Scientist: The target is a tetratricopeptide repeat protein from Aphanizomenonaceae, possibly a single domain of it: QAIKLNPNYAQAYINRGDVYYNQHKWDLALADYTQAIKLNPNYAQAYINRGSVYYNQHKWDLALAHYTEAIKLNPNYADAYYGRGNVYYNQQKWDLALAHYTEAIKLNSNHANAYNNRGRIYSQLGDINKARENFQRAAQLFRIQGDTAAYQETIKLLNSL

The starting design is a 63-residue minibinder: MSLFEFYANGKIYTFEEFAADMRELFEYLRKVAESEGYGISDEEIEEELKEEYEAYKKAIKEQ

In silico complex, binder last:
């Protein structure tokens, strides 16, 4: 039952880990996300979050493994596919990154970052019409979500096509 | 078998045990790429499986 797994305690560790993550205090974020996993080893979000710390530390293999674990636990978590896509993007494995970003978008049609990064892939591949469509959608979403910096960056990408 | 069970238990599984679910995921994602007009070859999938297996083995030794 959820009470015996104590998901509220696991969520509290996630929330504090997020504060440390946003402060770039990677070791503290890892400790909290690790504790969240220990309290609830089926908590897919915790694996996504710990994977993202490893991603920011450029530990691509650990990040990929964690995002994969999140997918195994909940194949509907768009952020896990987005995370795997980011790893493949950094490895310049465009077709694998494209597939993952496309799945992230299928699972969350408002995933602005996935559209933006898929646009970058289409631009890299020379598919300018699809790049434009994806950057336009990302810009629209970033503006709605209030992410002015991401909006401005995406507009520059769109104008450079 | 999940990749976290590999890392958490410190076990070293065979390539086929490691790859069992990963091939299914890559086959699904190949179809997702095809829906956008792009493909992922069998060779790319097998190479990625081998790379991720070597990374898995390295990660559990460093744990």
């Amino acid at each position: 039952q959820a009470i015996k797994l104590n998901p509220n305690y696991a969520q509290a560790y996630i929330n504090r880990g997020d504060v440390y993550y946003n402060q770039h205090k990677w070791d503290l974020a890892l400790a909290d996300y690790t504790q969240a996993i220990k309290l609830n080893p089926n908590y897919a979000q915790a694996y996504i979050n710990r994977g993202s710390v490893y991603y920011n530390q450029h530990k691509w293999d650990l990040a990929l493994a964690h995002y994969t674990e999140a997918i195994k636990l909940n194949p509907n978590y768009a952020d896990a596919y987005y995370g795997r896509g980011n790893v493949y993007y950094n490895q310049q494995k465009w077709d694998l990154a494209l597939a993952h970003y496309t799945e992230a978008i299928k699972l969350n049609s408002n995933h602005a970052n996935a559209y933006n990064n898929r646009g970058r892939i289409y631009s890299q591949l020379g598919d300018i019409n699809k790049a434009r469509e994806n950057f336009q959608r990302a810009a629209q979403l970033f503006r709605i979500q209030g992410d002015t910096a991401a909006y401005q960056e995406t507009i520059k990408l769109l104008n450079s096509l | 078998m999940s990749l976290f069970e590999f890392y958490a238990n410190g076990k070293i599984y065979t390539f086929e045990e490691f790859a069992a679910d990963m091939r299914e995921l890559f086959e699904y994602l190949r179809k997702v790429a095809e829906s956008e007009g792009y493909g992922i070859s069998d060779e790319e999938i097998e190479e990625e499986l081998k790379e991720e297996y070597e990374a898995y083995k390295k990660a559990i030794k460093e744990q």

Where do they meet?

Colleague: The binder's two helices and nearby loops lie across the target's helical repeats. The site mixes nonpolar target residues such as L96, L98 and A99 with charged ones such as E69, K93, D95 and K130. All structures and outcomes here are computed, and no experiment backs them.

Scientist: We begin with Y28P and Y38W. Binder Y28, in the first helix, hydrogen-bonds to target E103 and K106. Loop residue Y38 rests on target L98, Y122 and L125 and hydrogen-bonds to D127. What happens?

Colleague: The predicted effect is negative, and the binder cannot be placed reliably. Proline may break the helix, or tryptophan may fit poorly, but this step cannot separate them. The start remains the running best.

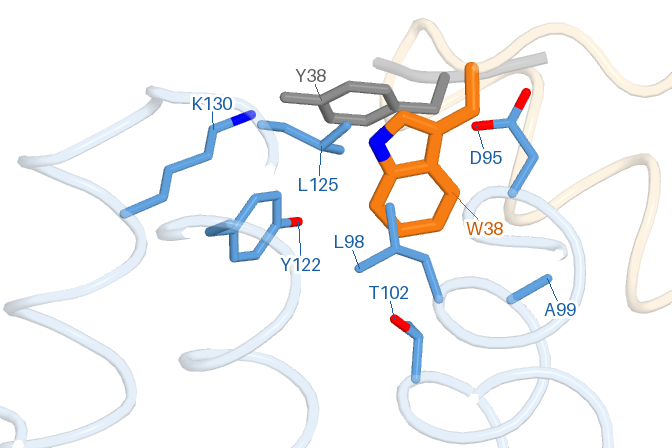
Y38W near target L98, Y122 and L125, with the old side chain gray, the new one orange and target residues blue. Dashes in these pictures mark polar contacts in a single prediction; only those that persist from model to model count as bonds in the text.

Scientist: Next is E36D. Binder E36, in the first helix, touches target T102, forms salt bridges with R118 and K130, and hydrogen-bonds to Y122 and, through backbone, to K130.

Colleague: Predicted affinity falls, so E36 stays. Aspartate keeps Y122 and K130 but loses R118 and T102, while binder V32 loses target A99. The charge is unchanged, so the shorter reach is the likely cause.

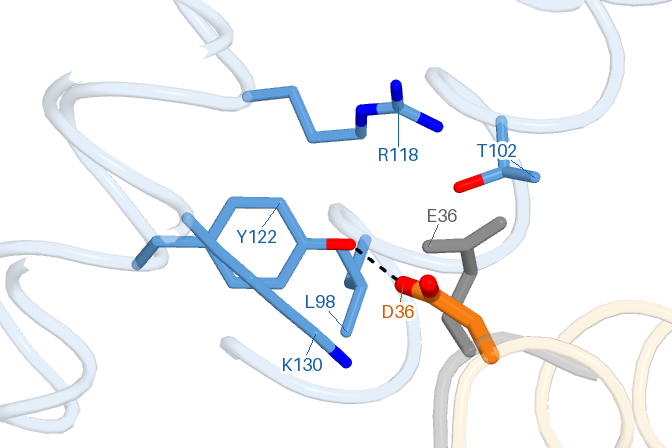
E36D among target T102, R118, Y122 and K130.

Scientist: What about Y28L, replacing the tyrosine that bonds to target E103 and K106?

Colleague: Predicted affinity is about level, and the swap is not kept. Leucine only grazes target Y81 and E103, so those hydrogen bonds seem dispensable, at least with a helix-friendly replacement.

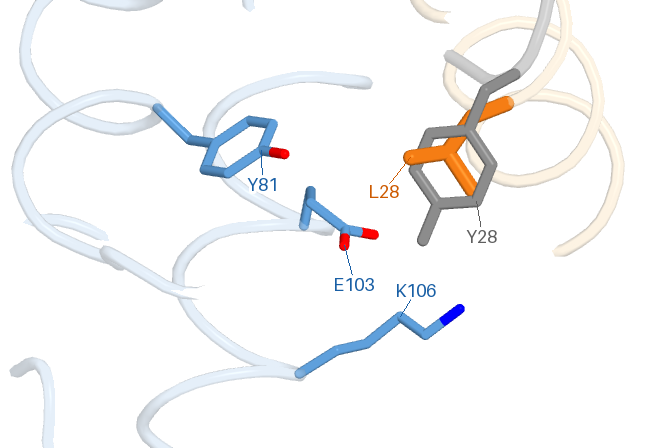
Y28L beside target Y81, E103 and K106.

Scientist: And E44F? Binder E44, in the second helix, sits near the like charge of target D95.

Colleague: The modelled interface deteriorates and gives no trustworthy pose, so the swap is dropped. Removing the like charge is evidently not enough. An aromatic ring may be a poor neighbour for a carboxylate.

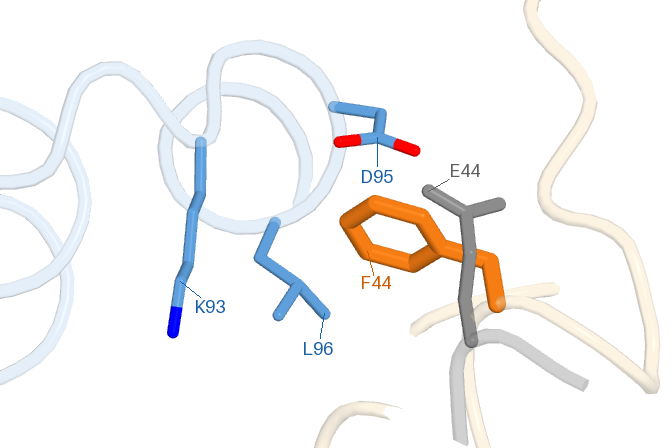
E44F near target K93, D95 and L96.

Scientist: Now F4Y with L25F. Binder F4, in the opening loop, lies against target Y47 and E69. L25, in the first helix, only brushes target I71 and Y81.

Colleague: Predicted affinity rises, making this the running best. Y4 lies against target P41, N42 and L73, with a backbone hydrogen bond to E69. F25 settles against target I71, Y81 and R84, and binder K58 gains target L62. The larger ring at 25 plausibly fills spare room, though either swap could be responsible.

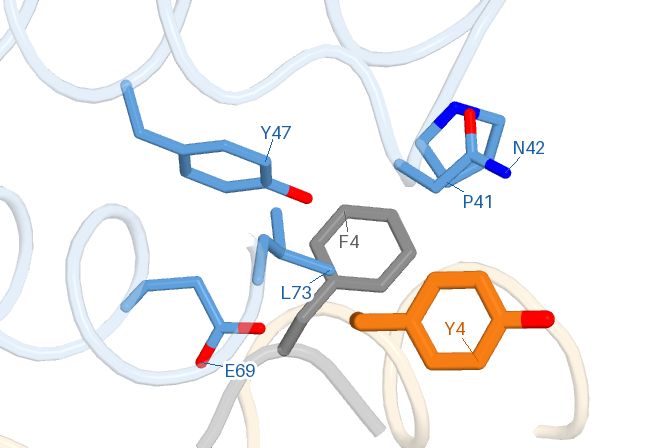
F4Y with target P41, N42, Y47, E69 and L73, the old binder laid onto the new pose.

Scientist: On that design come D21Y and I40L. Binder D21, in the first helix, makes a salt bridge with target K72. I40, in the loop between the helices, touches target D95 and L96.

Colleague: Predicted affinity falls sharply, with no dependable placement, and neither is kept. Tyrosine gives up the charge pairing and leucine branches differently from isoleucine. Either might matter.

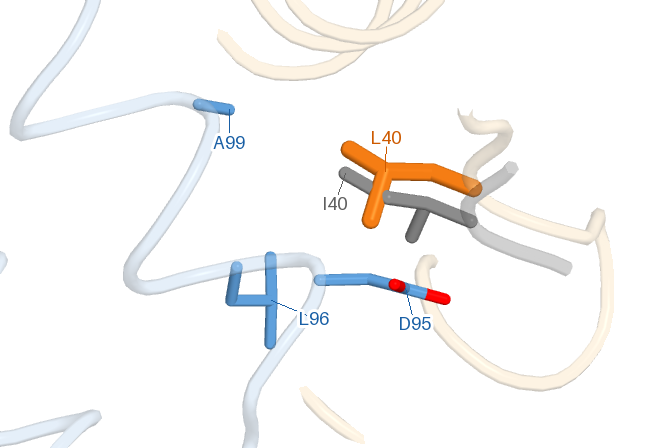
I40L beside target D95, L96 and A99.

Scientist: How does E36Y fare, replacing the glutamate that links target R118, Y122 and K130?

Colleague: The predicted effect is strongly negative, and the pose is uncertain. A bulky neutral ring probably cannot stand in for a carboxylate between basic residues. The running best holds.

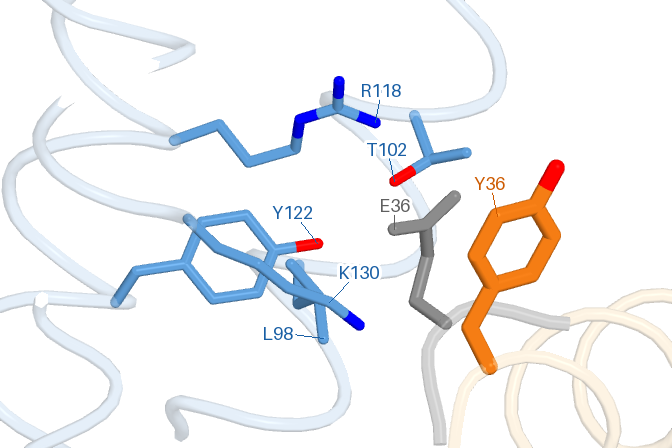
E36Y near target R118, Y122 and K130, the variant laid onto the earlier design's pose.

Scientist: Then K58P. Binder K58, in the second helix, touches target L62 and forms a salt bridge with D61.

Colleague: Predicted affinity decreases, so lysine stays. Proline makes no lasting target contact, and distant binder residues S2 and L3 lose their hydrogen bonds to target E69. A disturbed helix may add to the cost of the missing charge.

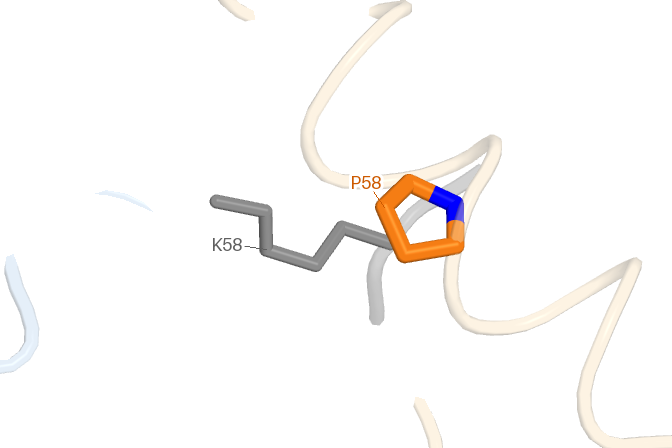
K58P, the old binder laid onto the new pose, with no target residue close enough to draw.

Scientist: What of L3I with E44D? Binder L3, in the opening loop, touches target H66 and E69, with a backbone hydrogen bond to E69. E44 still faces target D95.

Colleague: The modelled interface deteriorates, and both are discarded. I3 only skims target A65 and E69, D44 preserves the like charge, and binder K58 loses target L62. Looser loop packing could explain it, but neither swap is isolated.

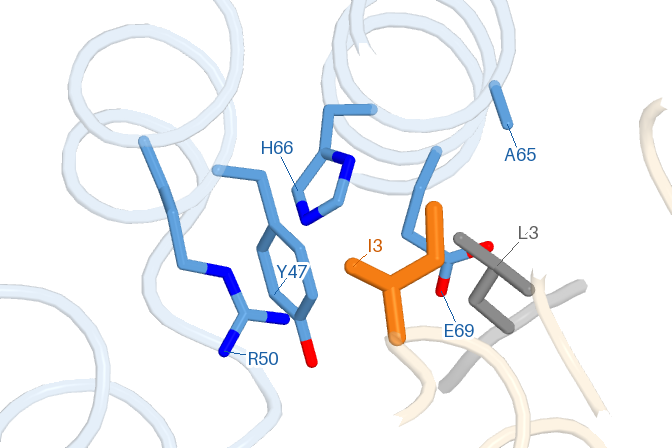
L3I near target A65, H66 and E69, the old binder laid onto the new pose.

Scientist: And E36V, in place of the glutamate paired with target R118 and K130?

Colleague: Predicted affinity decreases greatly, so it is set aside. Valine touches target L98 and retains the backbone bond to K130, but the salt bridges and the Y122 bond vanish. A small nonpolar contact seems a poor trade for that network.

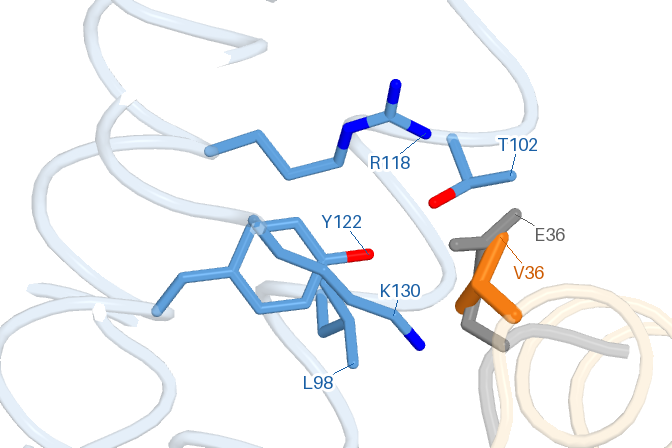
E36V among target L98, T102, R118, Y122 and K130.

Scientist: Next is F26W. Binder F26, in the first helix, rests on target L96.

Colleague: The modelled interface deteriorates badly, and F26 stays. Tryptophan reaches target Y88 and H100 as well as L96, while binder I40 loses target D95. The contacts don't explain so large a drop, though crowding is possible.

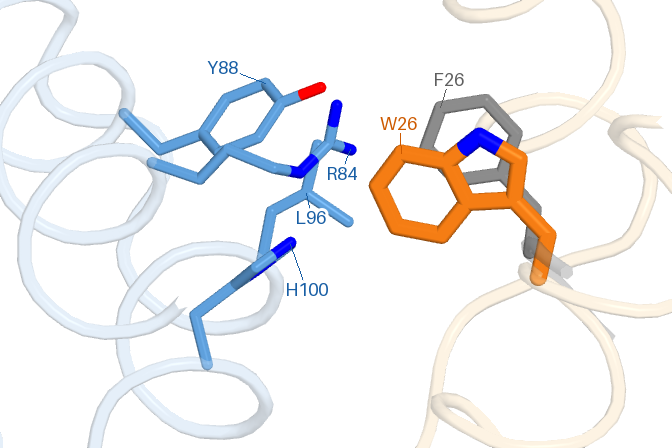
F26W beside target Y88, L96 and H100.

Scientist: Now Y28N with E44Y, changing the binder's partner for target E103 and K106 and its neighbour of D95.

Colleague: The predicted effect is strongly negative, with no reliable pose, and neither carries forward. Asparagine favors helices less than leucine does, and tyrosine echoes the earlier phenylalanine at 44. Both may contribute.

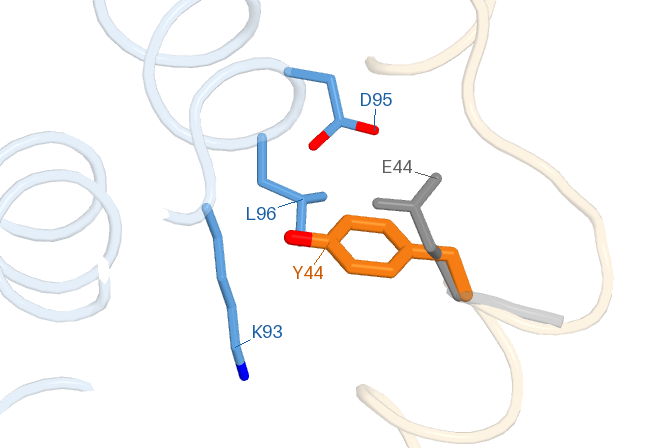
E44Y near target K93, D95 and L96, the variant laid onto the earlier design's pose.

Scientist: What about Y7H? Binder Y7, in the opening loop, touches target I37, K38 and P41 and hydrogen-bonds to R50.

Colleague: Predicted affinity is essentially unchanged, and the running best stands. Histidine keeps I37 and P41 and bonds to target Y47 instead, while binder F6 gains target Y47 and H66. The loop seems able to trade contacts around either ring.

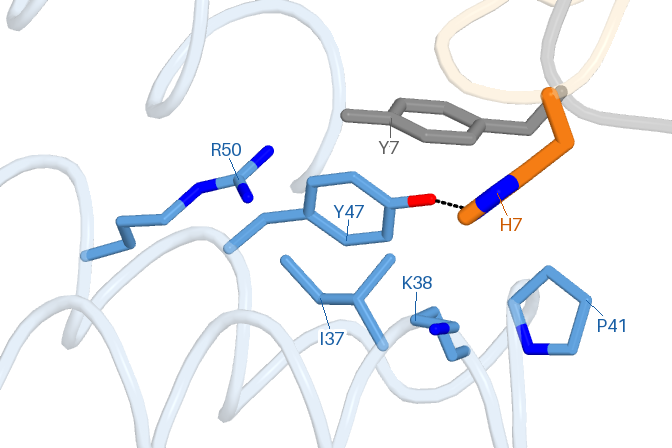
Y7H among target I37, K38, P41, Y47 and R50.

Scientist: Then A33G with E36D. Binder A33, in the first helix, lightly contacts target D95 and A99, and E36 bridges to R118 and K130.

Colleague: Predicted affinity falls steeply, so both are dropped. G33 just grazes A99. D36 hydrogen-bonds to target T102 and keeps the backbone bond to K130, but has no salt bridge. Glycine may loosen the helix and compound aspartate's short reach, although E36D alone was tried on a different background.

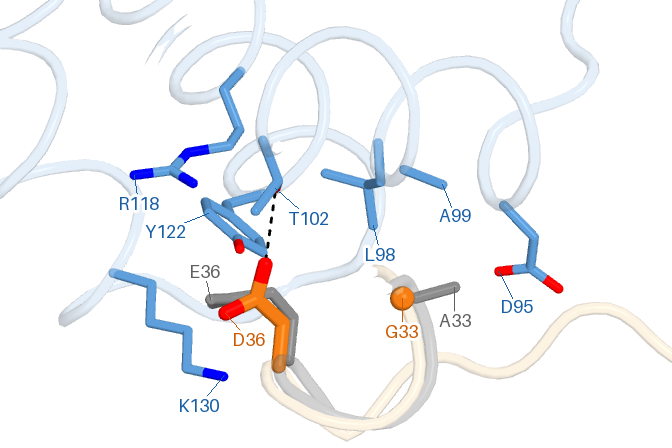
A33G and E36D near target A99, T102, R118, Y122 and K130.

Scientist: How about E5S with E48Q? Binder E5, in the opening loop, has no persistent target contact. E48, in the second helix, touches target Y88 and L96, hydrogen-bonds to Y88 and forms a salt bridge with K93.

Colleague: The modelled interface improves, and this becomes the running best. S5 and the backbone of binder F6 hydrogen-bond to target E69, taking over from S2 and L3. Q48 keeps Y88 and L96 and now hydrogen-bonds to K93. Shedding negative charge near an acidic surface may help, but the credit cannot be divided.

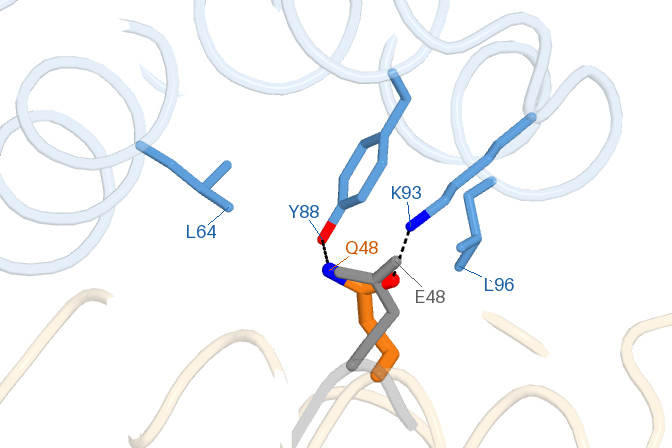
E48Q beside target Y88, K93 and L96.

Scientist: And E44K, at the binder glutamate next to target D95?

Colleague: Predicted affinity increases, and the swap is kept. K44 lies against D95 and forms a salt bridge with it, while binder A33 now sits against target A99. Repulsion has probably become attraction, which neither the aromatic rings nor aspartate could offer.

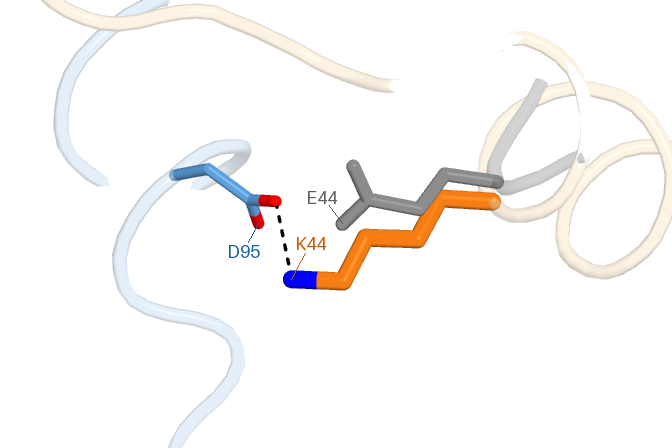
E44K beside target D95.

Scientist: Which design comes out best overall?

Colleague: The one carrying F4Y, E5S, L25F, E44K and E48Q. Its modelled interface is confident and much improved over the start: MSLYSFYANGKIYTFEEFAADMREFFEYLRKVAESEGYGISDEKIEEQLKEEYEAYKKAIKEQ

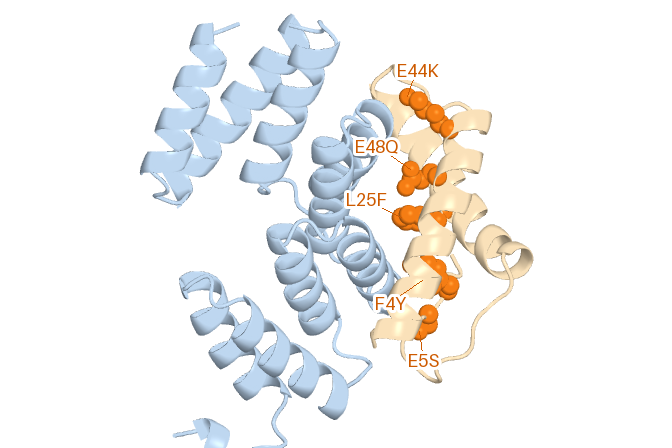
The final complex, with the target pale blue, the binder pale orange and the side chains that differ from the start as orange spheres.

Scientist: So what does this target want from a binder?

Colleague: The predictions most clearly favor glutamate at binder position 36, long enough to reach both target R118 and K130, and lysine at 44, opposite target D95. They favor phenylalanine over tryptophan at 26, against target L96, and lysine over proline at 58, beside target D61.

Paired swaps lend less certain support to phenylalanine at binder 25, against target I71, Y81 and R84, serine at 5 for target E69, and glutamine at 48 for target Y88 and K93. Tyrosine at 4 arrived with F25 but is not among the final interface contacts. Binder L29, V32, A33, Y38 and I40 cover the largely nonpolar stretch around target L96, L98 and A99, though none was tested alone. Leucine at 28 and histidine at 7 are tolerated.

The predictions argue against shortening or neutralizing binder E36, placing an aromatic or acidic residue at 44, and putting proline or glycine in the helices, though some of that evidence comes from combined swaps.